# A nanobody against the strands of a DUF2442 protein

A methionine lies on one strand of this binding site, with a leucine, an alanine and a lysine nearby. The target is a DUF2442 domain-containing protein from Pseudomonadota, and the binder is a nanobody.

Target sequence: MCACSVLADWKLAVTFNDGLSGMVDMCTLVHQDNAGVFKPLRDVAFFESAYLEYGAVTWPNGADISPLAMYKAIKRDGIWQGDDELC

Starting nanobody: QVQLQESGGGLVQAGGSLRLSCAASGSSSSYLYMGWYRQAPGKQREFVAISIGVHEDYAGSVKGRFTISRDNAKNTVYLQMNSLEPEDTAVYYCNVLALPEEYWGQGTQVTVSA

Computed backbone of the complex, before any changes:
């Protein structure tokens, strides 16, 4: 992953080194009951503090998401999103 | 630098249709996203639609009526607006991200009469 831009509603716009681009919808992941390390991302200002570390989207509390998992989902569907329909 | 040329706005009766266009030109040939926002008189600018890769997203108030599309060969994004309502009256702004910079158009007026 070579770029990540924060959007509203717990979403990100991302692009990979090969030019593949897509959306990451974290709304369900952040708001589910067992959000774990992603629970602080419910605060919008904290969500907006996302950065890239070794090609992975990372937050200051050490939460991150596998770039390979994002890539596979985006290549298949144009979007990476959680399974639950909380949003 | 990127320059945005918006077109297609105007006056239309309720129930009518308009198609907005926004052509991006300049030093960038790659846009992470292209989209549309709008601002009605006395209101804050609000999201309308965005195109990222093959994914599209819409504001709830326009889902099913508006369709975003994109011609990457022309670096142009379109907004097809159907079943227009007076509440859709606003200045519509094109918005693009040509990394690392975000760019905005000057806006095109859409007026929907009852």
């Amino acid at each position: 992953m070579c770029a990540c831009s924060v959007l509203a509603d717990w979403k990100l716009a991302v692009t990979f080194n090969d030019g593949l681009s897509g959306m990451v919808d974290m709304c369900t992941l952040v708001h589910q009951d067992n959000a774990g390390v992603f629970k602080p991302l419910r605060d919008v200002a904290f969500f907006e503090s996302a950065y890239l570390e070794y090609g992975a989207v990372t937050w200051p509390n050490g939460a991150d998401i596998s770039p390979l998992a994002m890539y596979k989902a985006i290549k298949r569907d144009g979007i990476w999103q959680g399974d639950d329909e909380l949003c | 630098q990127v320059q945005l040329q918006e077109s297609g706005g105007g006056l239309v009766q309720a129930g009518g249709s308009l198609r907005l266009s926004c052509a991006a030109s300049g030093s960038s040939s790659s846009y992470l996203y292209m989209g549309w926002y709008r601002q009605a008189p006395g209101k804050q600018r609000e999201f309308v639609a965005i195109s990222i890769g093959v994914h599209e997203d819409y504001a709830g108030s326009v889902k099913g009526r508006f369709t975003i599309s994109r011609d990457n060969a022309k670096n142009t994004v379109y907004l097809q607006m159907n079943s227009l309502e007076p509440e859709d009256t606003a200045v519509y702004y094109c918005n693009v991200l040509a990394l690392p910079e975000e760019y905005w158009g000057q806006g095109t007026q859409v007026t929907v009469s009852a």

Every structure and effect described here is a computed prediction, not a measurement. Substitutions are always in the nanobody, and each round is compared with the working design, the best so far.

## Across the strands

Round 1 combines Y33W, H55M and E102Q. Tyr33 rests on target Leu7 and Ala13, His55 on target Met23 and Ile79, and Glu102 has no steady partner. The variant is expected to bind more strongly than the start and becomes the working design.

In a shifted pose, Trp33 covers target Ala3 to Ser5, Ala13 and Val14, Met55 meets target Met23 and Gly78, and Gln102 hydrogen-bonds to the target's Cys4 backbone. The binder's Tyr37 gains hydrogen bonds to target Ser5 and Val6. The broad indole may suit these small side chains, but its contribution cannot be separated.

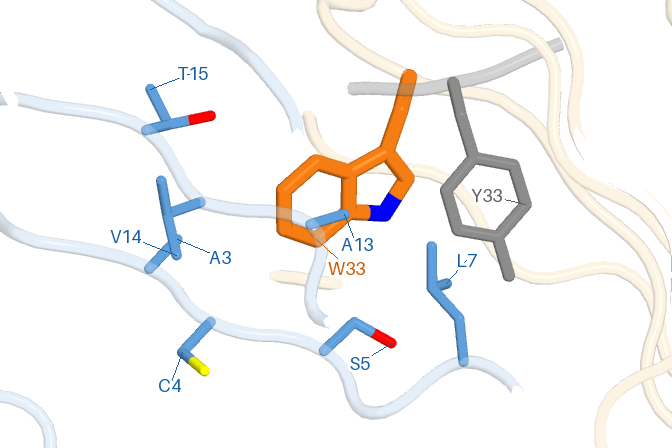
Y33W, with the old side chain gray, the new one orange, and target residues including Ala3, Ser5 and Ala13 blue. The close-ups each come from a single predicted structure, whose polar contacts are dashed; the description keeps to bonds found in a majority of the models.

Round 2 tries G53N at a glycine with no lasting contact. Affinity is estimated to be close to the working design's, so glycine stays. Asn53 hydrogen-bonds to the target's Ser21 backbone, perhaps merely replacing a bond to water.

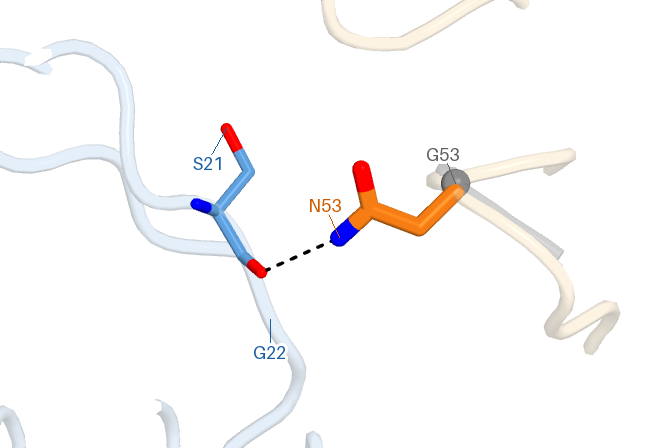
G53N beside target Ser21 and Gly22.

Round 3 makes L32H, where leucine leans on target Gly19. Predicted affinity turns out about unchanged, and leucine stays. His32 reaches target Thr15 and Gly19, and binder Ile52 picks up target Ala13, apparently to little effect.

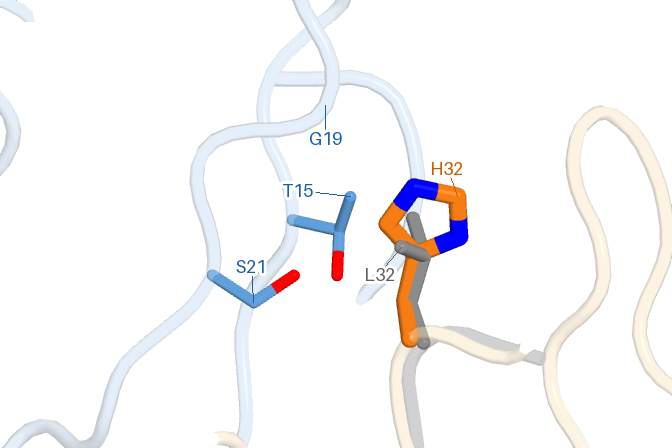
L32H beside target Thr15, Gly19 and Ser21.

## CDR2 and the Met23 strand

Round 4 pairs I52D with N95F. Ile52 lies across target Ser21, Gly22 and Met23, while Asn95 grazes target Ser5. The variant is expected to bind far more weakly and is dropped. It cannot be placed reliably on the target; burying a carboxylate is one plausible cost.

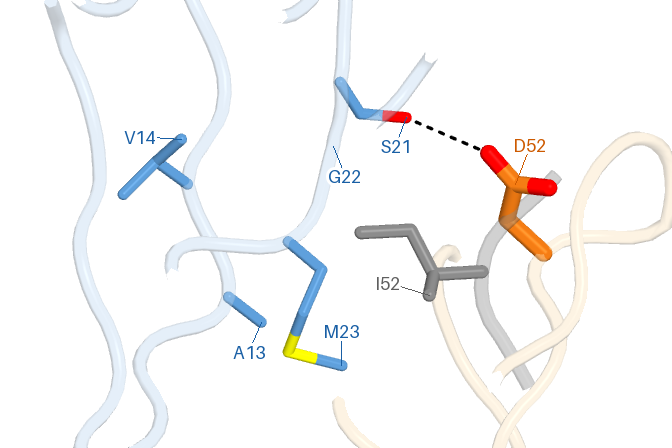
I52D with target Ala13 and Ser21 to Met23.

Round 5 brings L32V, I50T and D57L. Leu32 touches target Gly19, Ile50 touches target Leu7, and Asp57 forms a salt bridge with target Lys11 while contacting Met23. Affinity is estimated to be much lower, and none is kept. The pose is uncertain, though losing nonpolar packing and a charge pair together could be responsible.

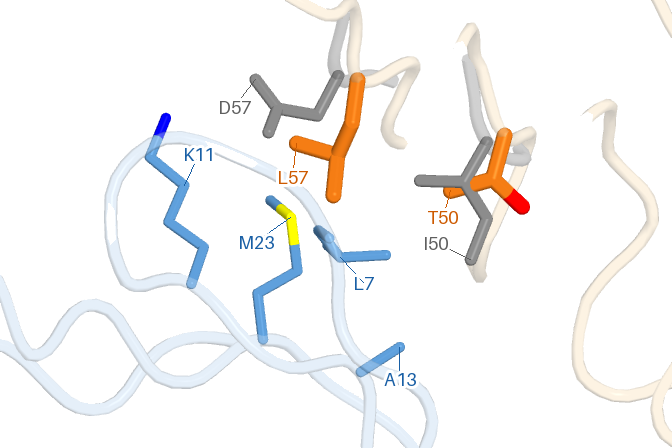
D57L and I50T laid onto the working design's pose, near target Leu7, Lys11 and Met23.

Round 6 combines I52A, A59T and L99I. Ile52 covers target Ser21 to Met23, Ala59 brushes target Ala8, and Leu99 sits against target Thr15. Predicted affinity falls sharply, so the working design stands. No dependable pose emerges, but alanine may be too short to cover the strand.

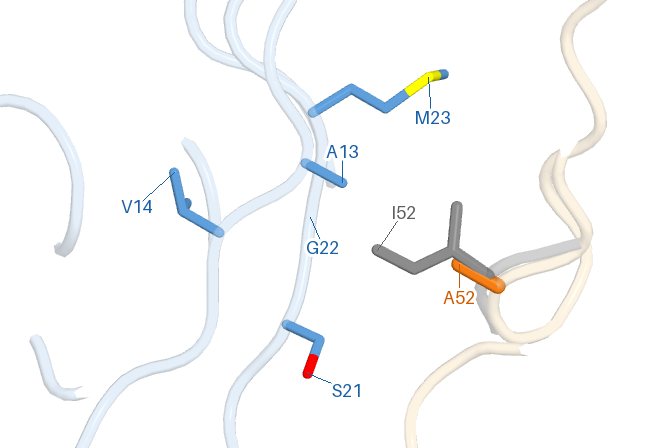
I52A laid onto the working design's pose, near target Ser21 to Met23.

## CDR1 and its neighbors

Round 7 makes L32G, removing the side chain that meets target Gly19. The variant is expected to bind more strongly, and Gly32 is carried forward. It only skims target Ser21, while binder Ile52 regains target Ala13. His32 restored that contact too, without benefit, so the gain may instead reflect less crowding or a freer backbone.

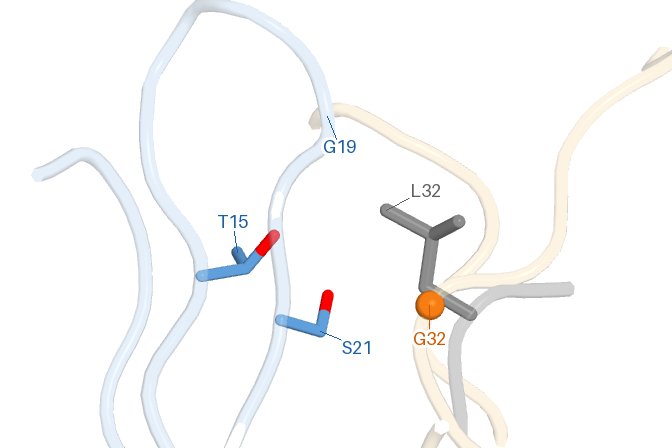
L32G beside target Thr15, Gly19 and Ser21.

Round 8 repeats G53N on this background, where Gly53 still lacks a steady partner. Estimated affinity is about the same, and glycine remains. The hydrogen bond to the target's Ser21 backbone returns and binder Asp57 settles against target Lys11, seemingly without net benefit.

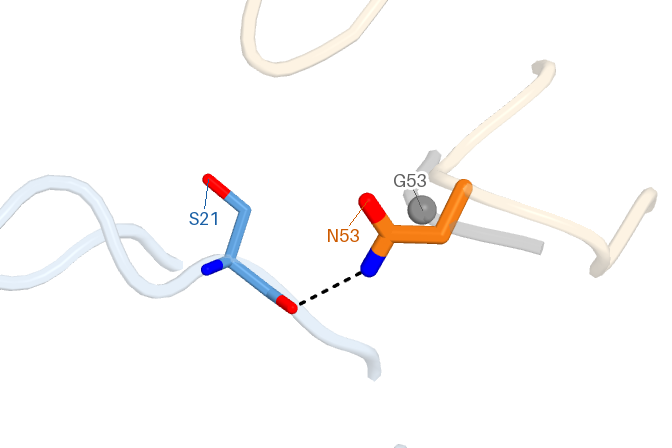
G53N beside target Ser21.

Round 9 introduces W33Y, L97Y and L99N. Trp33 spans target Ala3 to Ser5, Ala13 and Val14, Leu97 touches target Ala3 and Thr15, and Leu99 target Thr15 and Gly19. Predicted affinity turns out far lower, and all are discarded. Without a trustworthy pose, disrupted packing across this patch is only a guess.

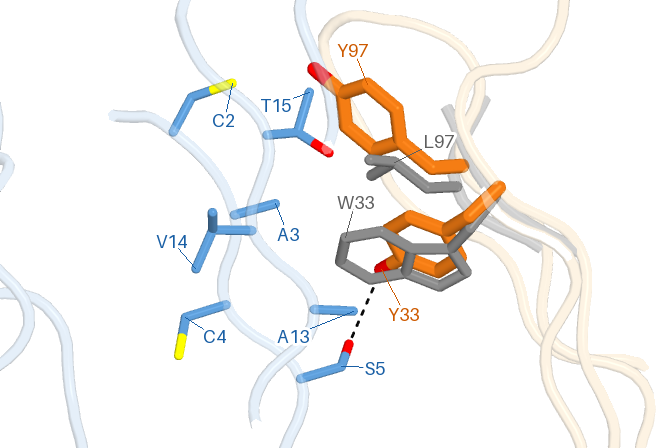
W33Y and L97Y with target Ala3, Ser5, Ala13 and Thr15.

## Around target Lys11 and Met23

Round 10 pairs I50W with D57Y. Ile50 contacts target Leu7, and Asp57 target Lys11 and Met23. Much weaker binding is expected, and neither is kept. Trp50 reaches target Leu7, Ala13, Gly22 and Met23, and Tyr57 target Leu7, Ala8 and Lys11. However, the pose shifts and binder Trp33 loses target Ala3 to Ser5, as though the added bulk levers it away.

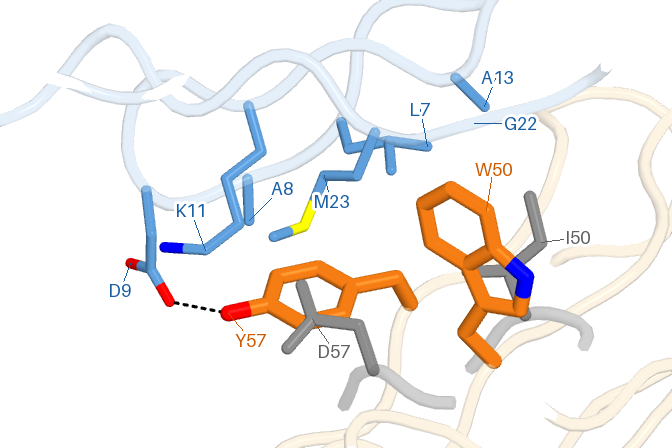
I50W and D57Y among target Leu7, Lys11, Ala13 and Met23.

Round 11 is the reversion M55H, where methionine lies against target Met23, Gly78 and Ile79. Affinity is estimated to be lower, so Met55 stays. Histidine keeps those partners and hydrogen-bonds to the target's Asp77 backbone, but binder Gln102 loses its bond to target Cys4. A flexible, nonpolar chain probably fits better here.

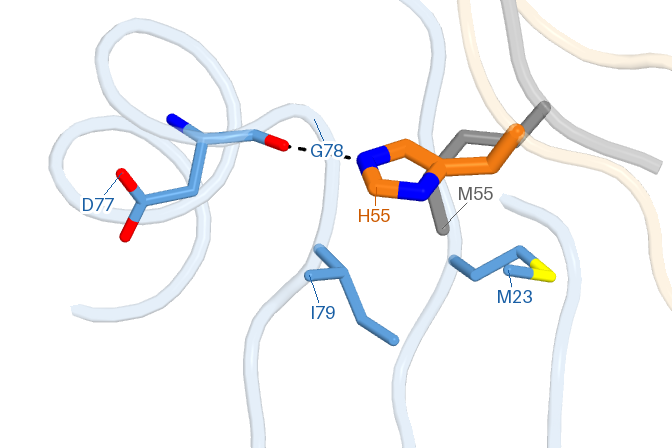
M55H beside target Met23 and Asp77 to Ile79.

Round 12 makes D57Y alone, replacing the salt-bridge partner of target Lys11. Predicted affinity is essentially unchanged, and aspartate stays. Tyr57 lies against target Lys11 and Met23 and hydrogen-bonds to Asp9, which likely compensates. That points to Trp50, alone or with Tyr57, as the trouble in round 10.

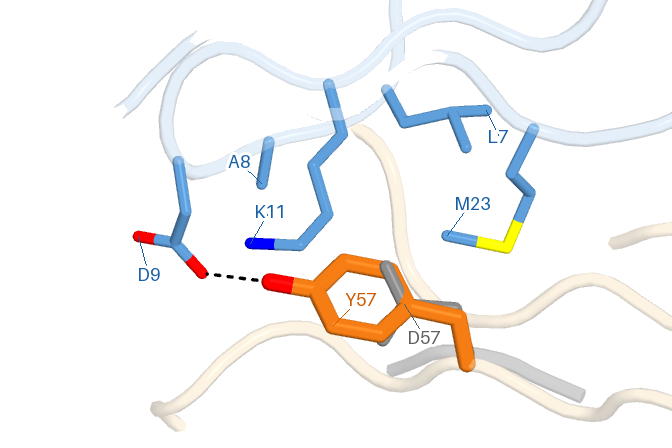
D57Y beside target Asp9, Lys11 and Met23.

Round 13 combines I52T, D57Q and N95S. Ile52 covers target Ala13 and Ser21 to Met23, Asp57 pairs with target Lys11, and Asn95 just reaches target Ser5. The variant is expected to bind far more weakly and is set aside. Its placement is unresolved, though a more polar residue at 52 is again a suspect.

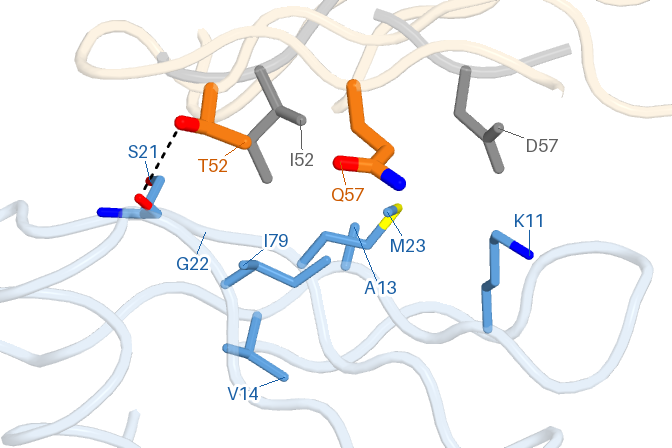
I52T and D57Q with target Lys11, Ala13 and Ser21 to Met23.

## CDR3 and the flanking loops

Round 14 makes P100L and E101R. Pro100 grazes target Cys2, and Glu101 has no stable contact. Predicted affinity turns out higher, and both join the working design. Leu100 nestles against target Cys2 and Asn17, Arg101 finds no steady partner, and binder Lys63 forms a salt bridge with target Asp9. Some packing on target Cys4, Ala13 and Thr15 is lost. Leucine's reach may explain the gain, though the charge reversal could contribute.

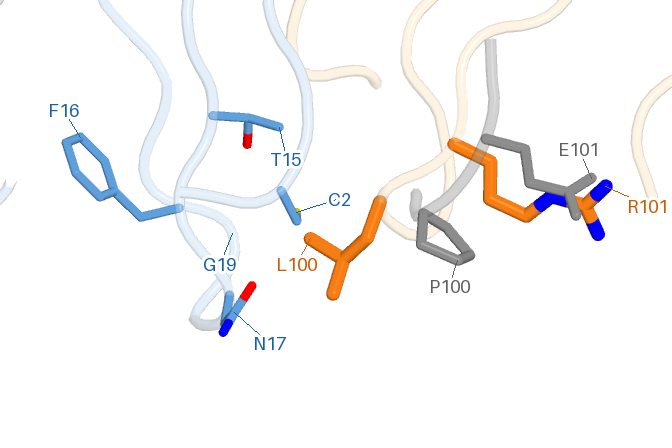
P100L and E101R with target Cys2, Thr15 and Asn17.

Round 15 brings S28I, V54R and D57Y. Of the old residues, only Asp57 holds the target steadily, at Lys11. Binding is expected to be on par with the working design, which stands. Ile28 and Arg54 make no lasting contacts. Tyr57 again engages target Asp9, Lys11 and Met23 while the binder's Lys63 loses its salt bridge, apparently an even trade.

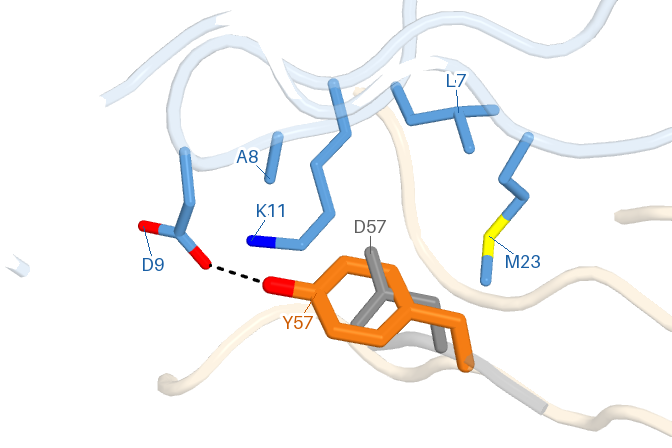
D57Y near target Asp9, Lys11 and Met23.

Round 16 pairs G32N with L100Y. Gly32 skims target Ser21, and Leu100 contacts target Cys2 and Asn17. Affinity is estimated to be far lower, and both are dropped. Asn32 hydrogen-bonds to target Gly19 and Ser21, but Tyr100 has no steady contact and binder Lys63 loses target Asp9. Either substitution could be responsible.

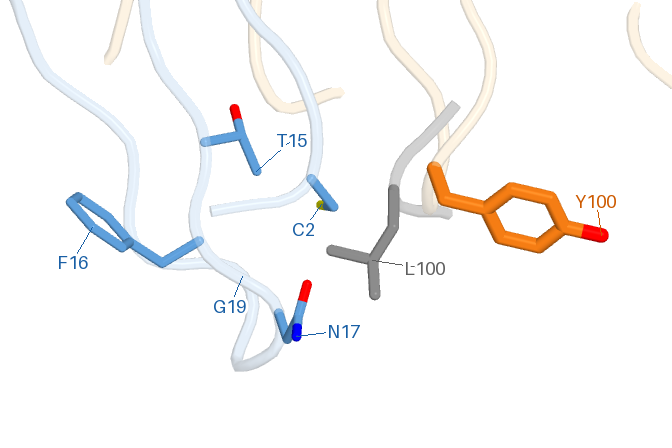
L100Y with target Cys2, Phe16 and Asn17.

Round 17 makes I52T alone, where isoleucine spans target Ser21 to Met23. Predicted affinity turns out much lower, so Ile52 stays. Threonine scarcely reaches target Met23, and the binder's Lys63 salt bridge disappears. This isolates position 52 and suggests that it needs nonpolar bulk, consistent with the earlier aspartate and alanine variants.

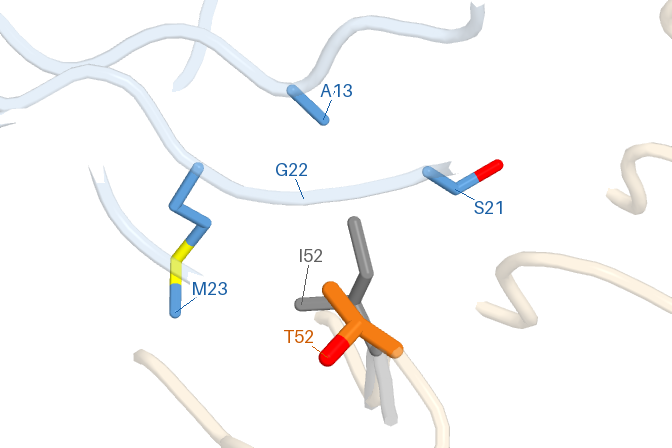
I52T beside target Ala13 and Ser21 to Met23.

Round 18 makes L100S, replacing the leucine against target Cys2 and Asn17. Weaker binding is expected, and leucine is retained. Serine only brushes target Cys2, Ala3, Phe16 and Asn17, and binder Lys63 again loses its salt bridge. Leucine's packing therefore seems to matter in its own right.

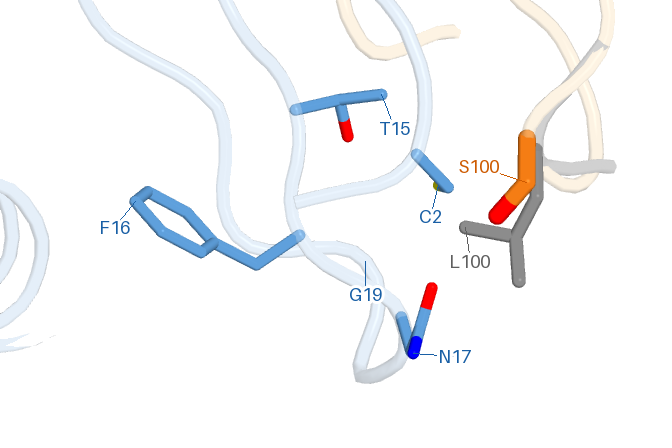
L100S beside target Cys2, Phe16 and Asn17.

## The whole interface

The best design comes from round 14 and carries L32G, Y33W, H55M, P100L, E101R and E102Q. Its interface is modelled with confidence, and it is predicted to bind far more strongly than the start.

Final nanobody: QVQLQESGGGLVQAGGSLRLSCAASGSSSSYGWMGWYRQAPGKQREFVAISIGVMEDYAGSVKGRFTISRDNAKNTVYLQMNSLEPEDTAVYYCNVLALLRQYWGQGTQVTVSA

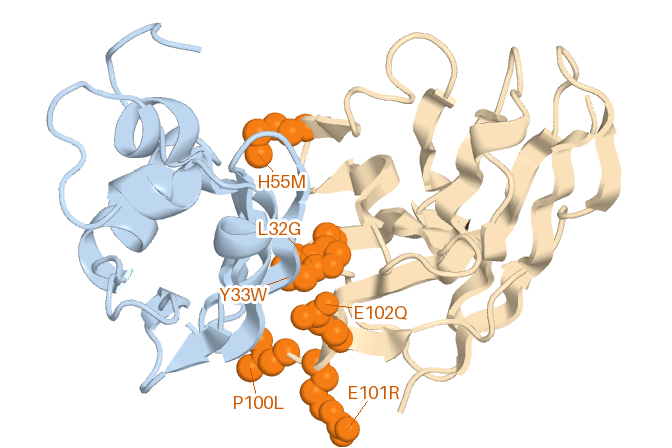
The final complex, with the target pale blue, the binder pale orange, and side chains that differ from the start as orange spheres.

The predictions favor nonpolar side chains fitted to the target's strands. The clearest cases are the binder's Ile52 over target Ser21 to Met23, Met55 against target Met23 and Gly78, and Leu100 against target Cys2 and Asn17, along with glycine at binder position 32. The binder's Trp33, Phe47, Ile50 and Leu97 extend the packing, Tyr37 and Gln102 supply hydrogen bonds, and Lys63 adds a salt bridge, though none of these is tested alone. Opposite target Lys11, position 57 accepts aspartate or tyrosine.

The predictions disfavor small polar residues at 52 and 100, histidine at 55 and, less certainly, a large ring at 50. An extra hydrogen bond, as at 53, does not by itself improve predicted binding.